The target is the OCT domain of Obg, a GTPase from Pediococcus pentosaceus. The binding site spans a largely hydrophobic helix face and neighboring strands and loops dotted with acidic side chains. The binder is an antibody Fv. All complexes here are modelled, so structures and outcomes alike are predictions rather than measurements.

Target sequence: YEFSSEKDFTIENIDDVWVIEGEKIEKLFKMTDTTHDESLLRFARQMRGMGIDDELRRLGARNGDSVQILDFVFEFVE

Starting binder: VH: EVKLVESGGGLVQPGGSLTLSCATSGFTSSPIIDYWVRQTPEKRLEWVAYIARHGSYKYYSDAVKGRFTISRDNAKNTLFLQMSRLKSEDTAVYYCARLDSKLKIYWGQGTSVTVSS VL: DVVMTQTPLSLPVSLGDQASISCRSSQSLEGLFGRSRLHWYLQKPGQSPKLLIYKADQRASGVPDRFSGSGSGTDFTLKISRVEAEDLGVYFCSQTYVGNRITFGGGTKLEIK

Folding the sequences together gives this model.
């Protein structure tokens, strides 16, 4: 079991969208400029490092599913 | 069958106020983003405002920032655009539009707003 | 802000011709993990814009297969393999990626020559 006993994030499918919530990932996103590729790539690496990609895959996300954090939407790639 | 139906347009004097409504029906999923878009008399399409699925995320074009307010009543499936301090440059056909969970976009039929003395 | 540039502004055709319309963005629309959020619409006189293609190459429901979209990054193309009278009107492209905003090209009028 995890040492901290709780996940850094939660993922739910709400109306065909995978919605991610969590204090840490939301703070990281608020620091991300979605109009600049380098900032988005850094954010993508942070999400992967937190295990978000792995959890989406475990929950059954398929290629092309919509994923959302706050007001940002992207497509999942398997 | 999905529908977006705008209403509330009309003739208004400069400096006046007007509220547009967009009734939505037939959607099986929640919106990702709802937009107000306008088409000028020169037929250019311009973004006016958007409201995200999480209703606290609202953004406005520079042309309308501070004068217009977008809001959504999910219980009534209705999107609103409150317009104040209207200018002649705001004359346009106003459309609501919805981006759904598959990133497909749907348009209403439009409502005409004319700002003239 | 992203600028969407359509060419040509006017495209005269004969019925049955192929037609090709270009849309270019000032910034890449290549999604971080997905397809470019670039969409194509047809607006006939007195009507609202109607969706033809979404996410660069996905035909909307009820759109004939003579319409196809292609491209990625900054360069996108809408093709009509055989123009019919019902295809005449003004074509717009739009993007829904940069800053979560929707921005439009200036339009291309498809008309009989």
């Amino acid at each position: 079991y995890e040492f901290s006993s709780e996940k850094d994030f939660t993922i739910e499918n709400i109306d065909d969208v995978w919605v991610i919530e969590g204090e840490k990932i939301e703070k990281l996103f608020k620091m991300t400029d979605t109009t600049h590729d380098e900032s988005l790539l850094r954010f993508a690496r942070q999400m992967r490092g937190m295990g978000i990609d792995d959890e989406l895959r475990r929950l059954g996300a398929r290629n092309g599913d919509s994923v959302q954090i706050l007001d940002f939407v992207f497509e999942f790639v398997e | 069958e999905v529908k977006l139906v705008e209403s509330g347009g009309g003739l208004v004097q400069p400096g006046g106020s007007l509220t547009l409504s967009c009734a939505t029906s037939g959607f099986t999923s929640s919106p990702i983003i709802d937009y107000w878009v306008r088409q000028t008399p020169e037929k250019r399409l311009e973004w006016v405002a958007y409201i995200a699925r999480h209703g606290s995320y609202k953004y406005y074009s520079d042309a309308v920032k501070g004068r217009f307010t977008i809001s959504r009543d999910n219980a009534k499936n209705t999107l609103f655009l409150q317009m104040s301090r209207l200018k002649s440059e705001d004359t346009a056909v106003y459309y609501c539009a919805r981006l759904d969970s598959k990133l497909k976009i749907y348009w209403g039929q439009g409502t005409s707003v004319t700002v003239s003395s | 802000d992203v600028v969407m540039t359509q060419t040509p502004l006017s495209l005269p055709v004969s019925l049955g011709d192929q037609a090709s319309i270009s849309c270019r963005s000032s910034q890449s629309l290549e999604g971080l993990f997905g397809r470019s959020r670039l969409h194509w619409y047809l607006q006939k006189p007195g009507q609202s814009p109607k969706l033809l293609i979404y996410k660069a190459d996905q035909r909307a429901s009820g759109v004939p297969d003579r319409f196809s979209g292609s491209g990625s990054g900054t360069d996108f193309t809408l093709k009509i393999s055989r123009v019919e009278a019902e295809d005449l009107g003004v074509y717009f492209c739009s993007q829904t990626y940069v800053g979560n905003r929707i921005t439009f090209g200036g339009g291309t009028k498809l008309e009989i020559k």

Binder residues carry H: for the heavy chain or L: for the light chain, while target residues have no prefix. Numbering runs sequentially along each chain. Every variant is built on and compared with the template, the best design so far.

What happens when L:Leu32Pro puts a ring into CDR-L1?

Prediction: The modelled interface improves. Leucine rests against Leu40, Leu41 and Ala44 on the target helix, and proline keeps the latter two. Next door, L:Phe33 gains contact with Phe43 and Phe72, so the compact, rigid proline may help seat that aromatic ring. This variant becomes the template.

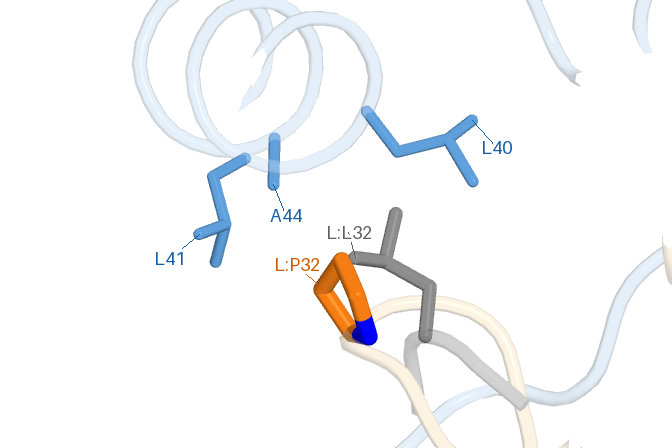
L:Leu32Pro near Leu40, Leu41 and Ala44, with the old side chain gray, the new one orange and target residues blue. The close-ups each come from a single predicted structure, whose polar contacts are dashed; the text counts only contacts that most of the models share.

How does H:Ala52Lys fare in CDR-H2?

Prediction: It is strongly disfavored by the calculation. Alanine lies against Asp71, which might seem to invite a positive charge, but with lysine the complex cannot be placed reliably. The long side chain probably lacks room. The template stays.

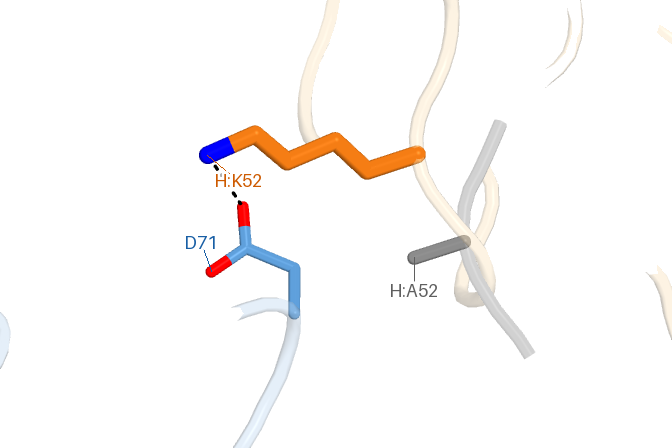
H:Ala52Lys beside Asp71.

What comes of combining H:Ser30Met and H:Ile33Val in CDR-H1 with L:Val98Ile in CDR-L3?

Prediction: The modelled interaction gets weaker, and the set is dropped. H:Ser30 hydrogen-bonds to Asp15, which methionine only grazes. The shorter H:Val33 gives up isoleucine's contact with Val73, and H:Ile32 loses Val17. L:Ile98 meets Thr35 just as valine does. The heavy-chain losses look responsible, though no replacement is tested alone.

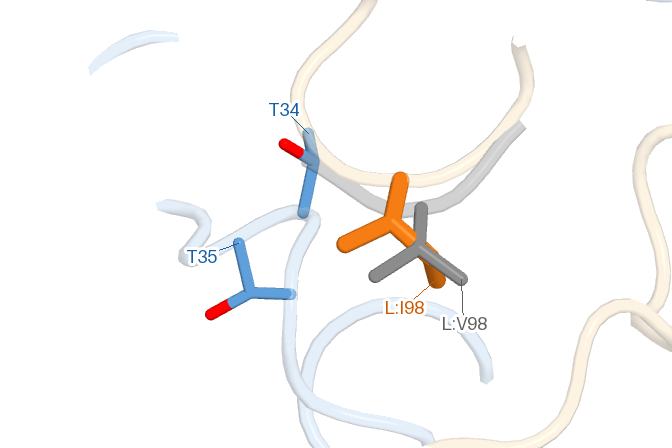
L:Val98Ile with Thr34 and Thr35.

And H:His54Ile in CDR-H2, together with H:Ile105Pro in CDR-H3 and L:Gln58Asn in CDR-L2?

Prediction: The calculation favors this set. Histidine has no lasting target contact, whereas H:Ile54 leans on Gln68 and hydrogen-bonds to it through its own backbone. H:Arg53 gains a bond to the backbone of Asp15, although H:Tyr50 loses one to Asp71. The other two positions have no steady contact before or after. Position 54 is thus the likeliest contributor, but its effect is not isolated. All three replacements enter the template.

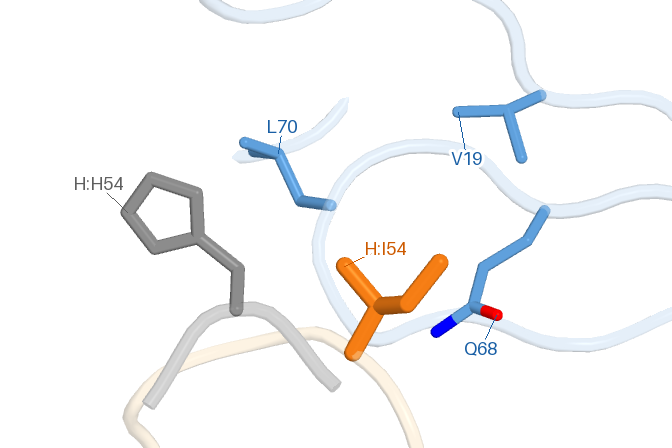
H:His54Ile among Val19, Gln68 and Leu70.

Can methionine stand in for arginine in CDR-H2, as H:Arg53Met?

Prediction: The modelled interface deteriorates. Arginine hydrogen-bonds to the backbone of Ile14 and Asp15 and lies along Asp15 and Val17. Methionine is also long, but its uncharged side chain cannot donate hydrogen bonds, and it finds no stable partner. Arginine is kept.

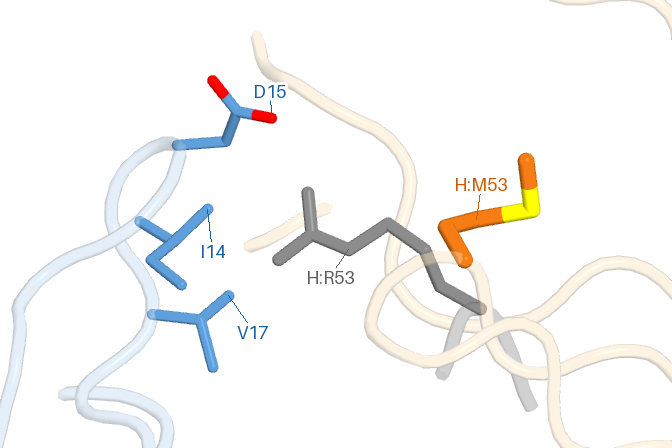
H:Arg53Met facing Ile14, Asp15 and Val17.

Does the switch between isomers in H:Ile32Leu matter to CDR-H1?

Prediction: It is harmful in the model. Both side chains touch Val17 and Val73, but with leucine, H:Arg53 leaves Asp15 and bonds to Gln68. Moving the branch point may disturb the neighboring loop. The template is unchanged.

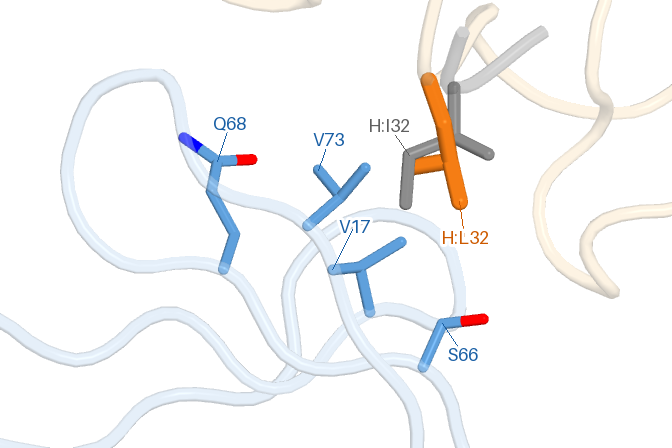
H:Ile32Leu with Val17, Ser66, Gln68 and Val73.

What if H:Ser30Asp adds a negative charge to the same loop?

Prediction: The modelled interaction weakens. Serine's backbone bonds to Asp15, whereas aspartate brings a like charge close to that residue. H:Arg53 also loses its bond to the Asp15 backbone, and H:Ser101 its bond to Asp16. Repulsion from this acidic loop is a plausible cause, and serine stays.

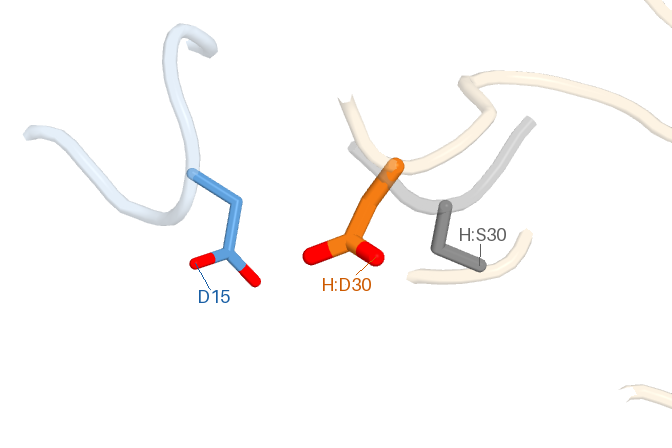
H:Ser30Asp next to Asp15.

How does CDR-H2 respond to H:Ile54Leu?

Prediction: The replacement is about neutral. Leucine moves the packing and backbone hydrogen bond from Gln68 to Asp71, where the backbones of H:Arg53 and H:Gly55 also bond. Meanwhile H:Ile32 loses Val17 and H:Ile33 loses Val73. Gains and losses appear to cancel, and the template keeps isoleucine.

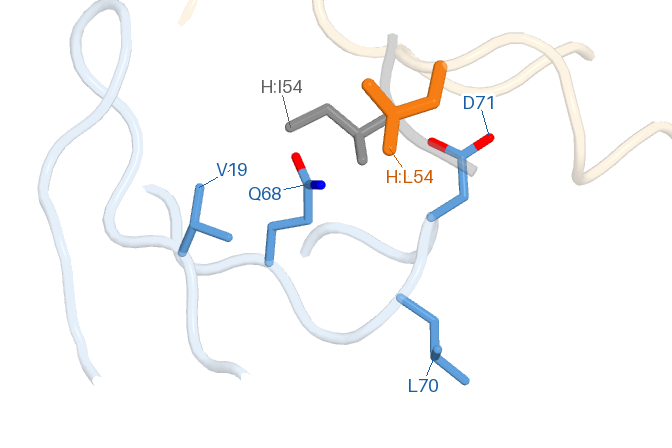
H:Ile54Leu amid Val19, Gln68, Leu70 and Asp71.

What does reversing a charge with H:Arg53Asp do?

Prediction: The modelled interface deteriorates sharply. Aspartate bonds to Gln68 but loses arginine's hold on Ile14, Asp15 and Val17, and H:Ser30 lets go of Asp15 too. Like methionine, it presumably cannot supply the donors this site needs, and its charge may add repulsion. It is not adopted.

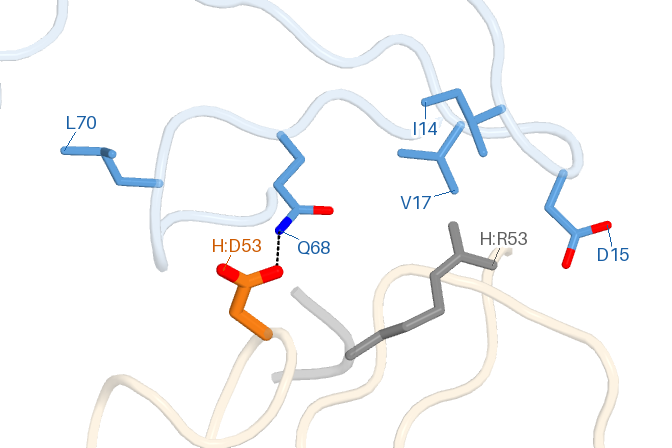
H:Arg53Asp with Ile14, Asp15, Val17, Gln68 and Leu70.

Suppose H:Arg53Ser is joined by L:Gly34Lys in CDR-L1 and L:Val98Pro in CDR-L3. What follows?

Prediction: The calculation heavily disfavors the combination. Glycine only brushes Glu75 and Val77, while L:Lys34 forms a salt bridge with Asp37. L:Pro98 trades Thr35 for Phe72 and Phe74. Serine, however, keeps none of arginine's contacts, and H:Ser101 loses Asp16. Losing arginine fits the earlier setbacks, but the light-chain replacements cannot be judged separately. None is retained.

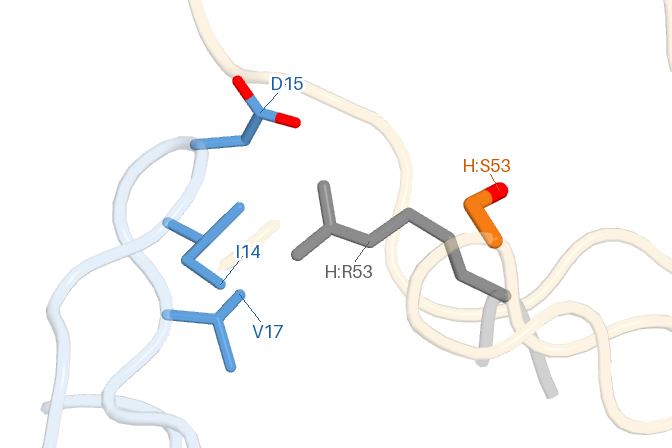
H:Arg53Ser opposite Ile14, Asp15 and Val17.

How about a modest polar side chain in CDR-H2, with H:Ala52Asn?

Prediction: It is predicted to be very harmful. Asparagine scarcely reaches Asp71, against which alanine sits, and H:Ile33 comes away from Val73. Taken with the lysine result, this suggests a space suited to a very small residue. Alanine remains.

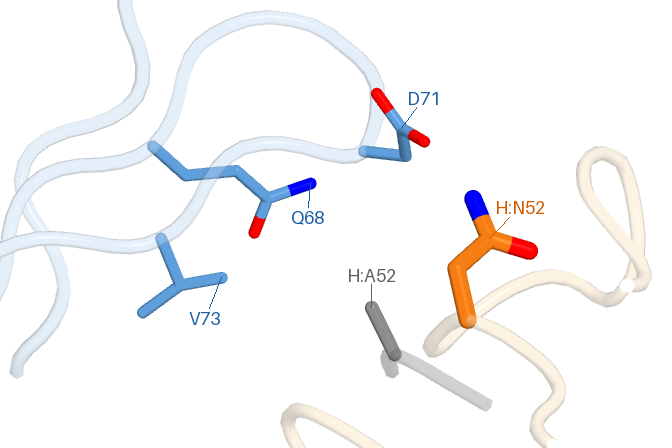
H:Ala52Asn near Gln68, Asp71 and Val73.

What is the effect of giving CDR-L3 an extra side chain through L:Gly99Asn?

Prediction: The modelled interaction gets stronger. Glycine pairs with Thr34 backbone to backbone, while asparagine bonds to it through its side chain, an amide that suits a polar loop. Across the interface, H:Ser29 gains hydrogen bonds to Asp15 and Asp16, although H:Ile32 loses Val73 and H:Ala52 loses Asp71. The benefit may partly reflect a shift of the whole Fv. This is the new template.

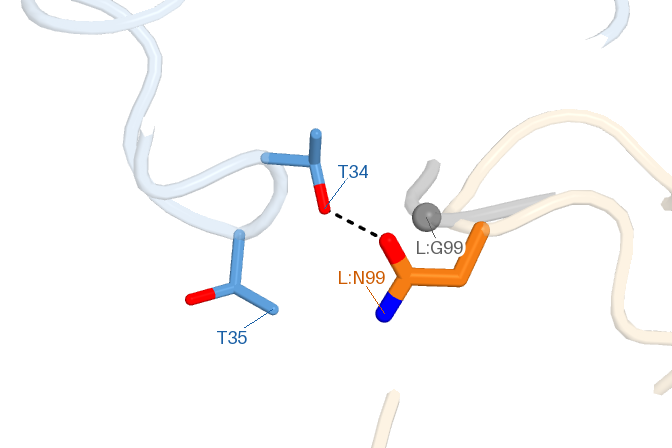
L:Gly99Asn alongside Thr34 and Thr35.

How does this template take H:Ile32Leu with H:Leu103Phe in CDR-H3 and L:Thr96Asp in CDR-L3?

Prediction: The modelled interface deteriorates. H:Leu32 adds Ser66 and Val73 to the contact with Val17, and H:Phe103 spreads from Glu75 onto Ser66, Val73 and Phe74. Neither residue at light-chain position 96 steadily meets the target. Despite the broader packing, H:Ser29 loses its bonds to Asp15 and Asp16, which may matter more. The set is discarded.

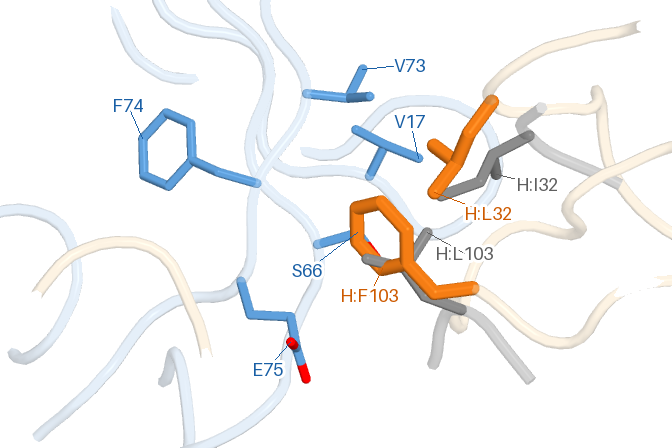
H:Leu103Phe and H:Ile32Leu with Val17, Ser66, Val73, Phe74 and Glu75.

What happens when L:Tyr97Ala removes a ring from CDR-L3?

Prediction: The modelled interaction becomes much weaker. Tyrosine touches Leu40 in the starting design but has no steady target contact in this template, and neither does alanine, so direct contacts do not explain the result. The distant H:Ser29 and H:Ser30 lose bonds to Asp15, hinting that the ring supports the binder's shape or orientation. Tyrosine stays.

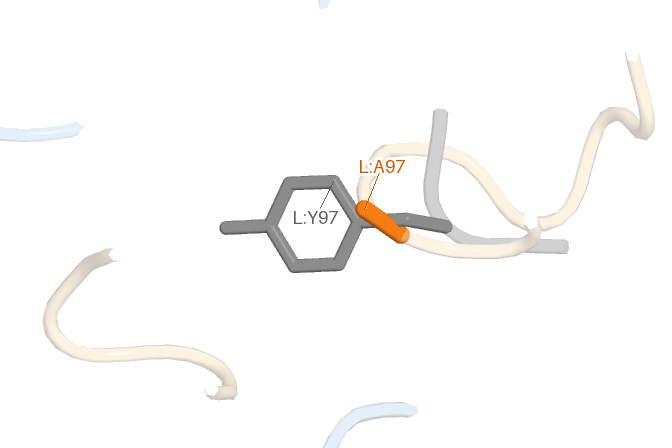
L:Tyr97Ala, with no target residue close enough to be drawn.

And how does H:Ile32Leu fare alone on this template?

Prediction: It is strongly disfavored. Leucine keeps Val17 and adds Val73, yet H:Ser29 again loses Asp15 and Asp16, and H:Arg53 again bonds to Gln68. Leucine could therefore account for the earlier triple variant's decline on its own. Isoleucine's shape seems better at keeping the nearby polar contacts aligned, and it is kept.

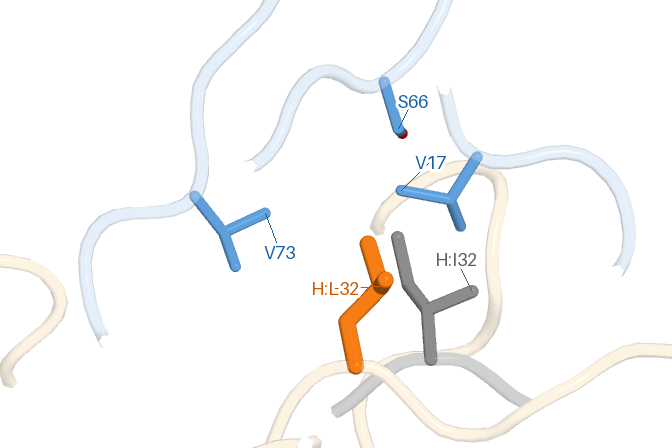
H:Ile32Leu beside Val17, Ser66 and Val73.

The best design overall carries L:Leu32Pro, H:His54Ile, H:Ile105Pro, L:Gln58Asn and L:Gly99Asn. The calculation favors it over the start by a wide margin and models its interface with confidence.

Final binder: VH: EVKLVESGGGLVQPGGSLTLSCATSGFTSSPIIDYWVRQTPEKRLEWVAYIARIGSYKYYSDAVKGRFTISRDNAKNTLFLQMSRLKSEDTAVYYCARLDSKLKPYWGQGTSVTVSS VL: DVVMTQTPLSLPVSLGDQASISCRSSQSLEGPFGRSRLHWYLQKPGQSPKLLIYKADNRASGVPDRFSGSGSGTDFTLKISRVEAEDLGVYFCSQTYVNNRITFGGGTKLEIK

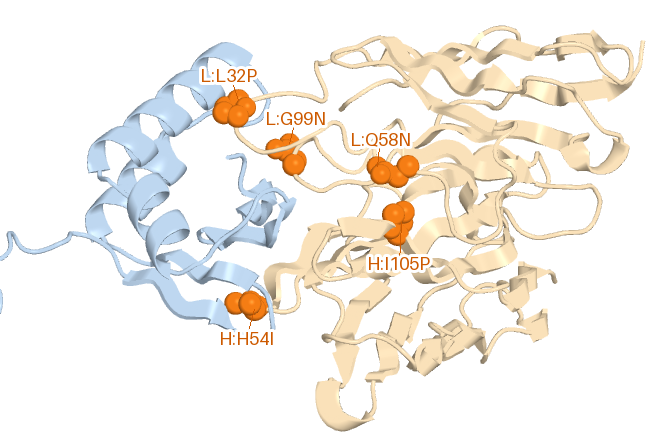
The final complex, with the target pale blue, the binder pale orange and side chains that differ from the start as orange spheres.

For this target, the predictions favor hydrogen-bond donors around Ile14, Asp15 and Asp16: the long, positive H:Arg53 and the small, uncharged H:Ser29 and H:Ser30. Beside them, branched hydrophobic residues cover the strands, with H:Ile32 on Val17, H:Ile33 on Val73 and H:Ile54 on Ile14, Val17, Val19 and Gln68. Leucine is tolerated at position 54.

On the helix, they favor compact L:Pro32 beside aromatic L:Phe33, which reaches Leu40, Phe43, Ala44, Met47, Phe72 and Phe74. Polar L:Asn99 suits Thr34. The final model also pairs L:Arg37 and L:Lys55 with Glu75, and H:Lys102 with Asp65, though no variant tests these salt bridges.

The predictions argue against negative charge near Asp15, replacing H:Arg53, enlarging H:Ala52, exchanging H:Ile32 for leucine and trimming L:Tyr97. Extra packing does not appear to pay when it costs the hydrogen bonds to the target's acidic loop.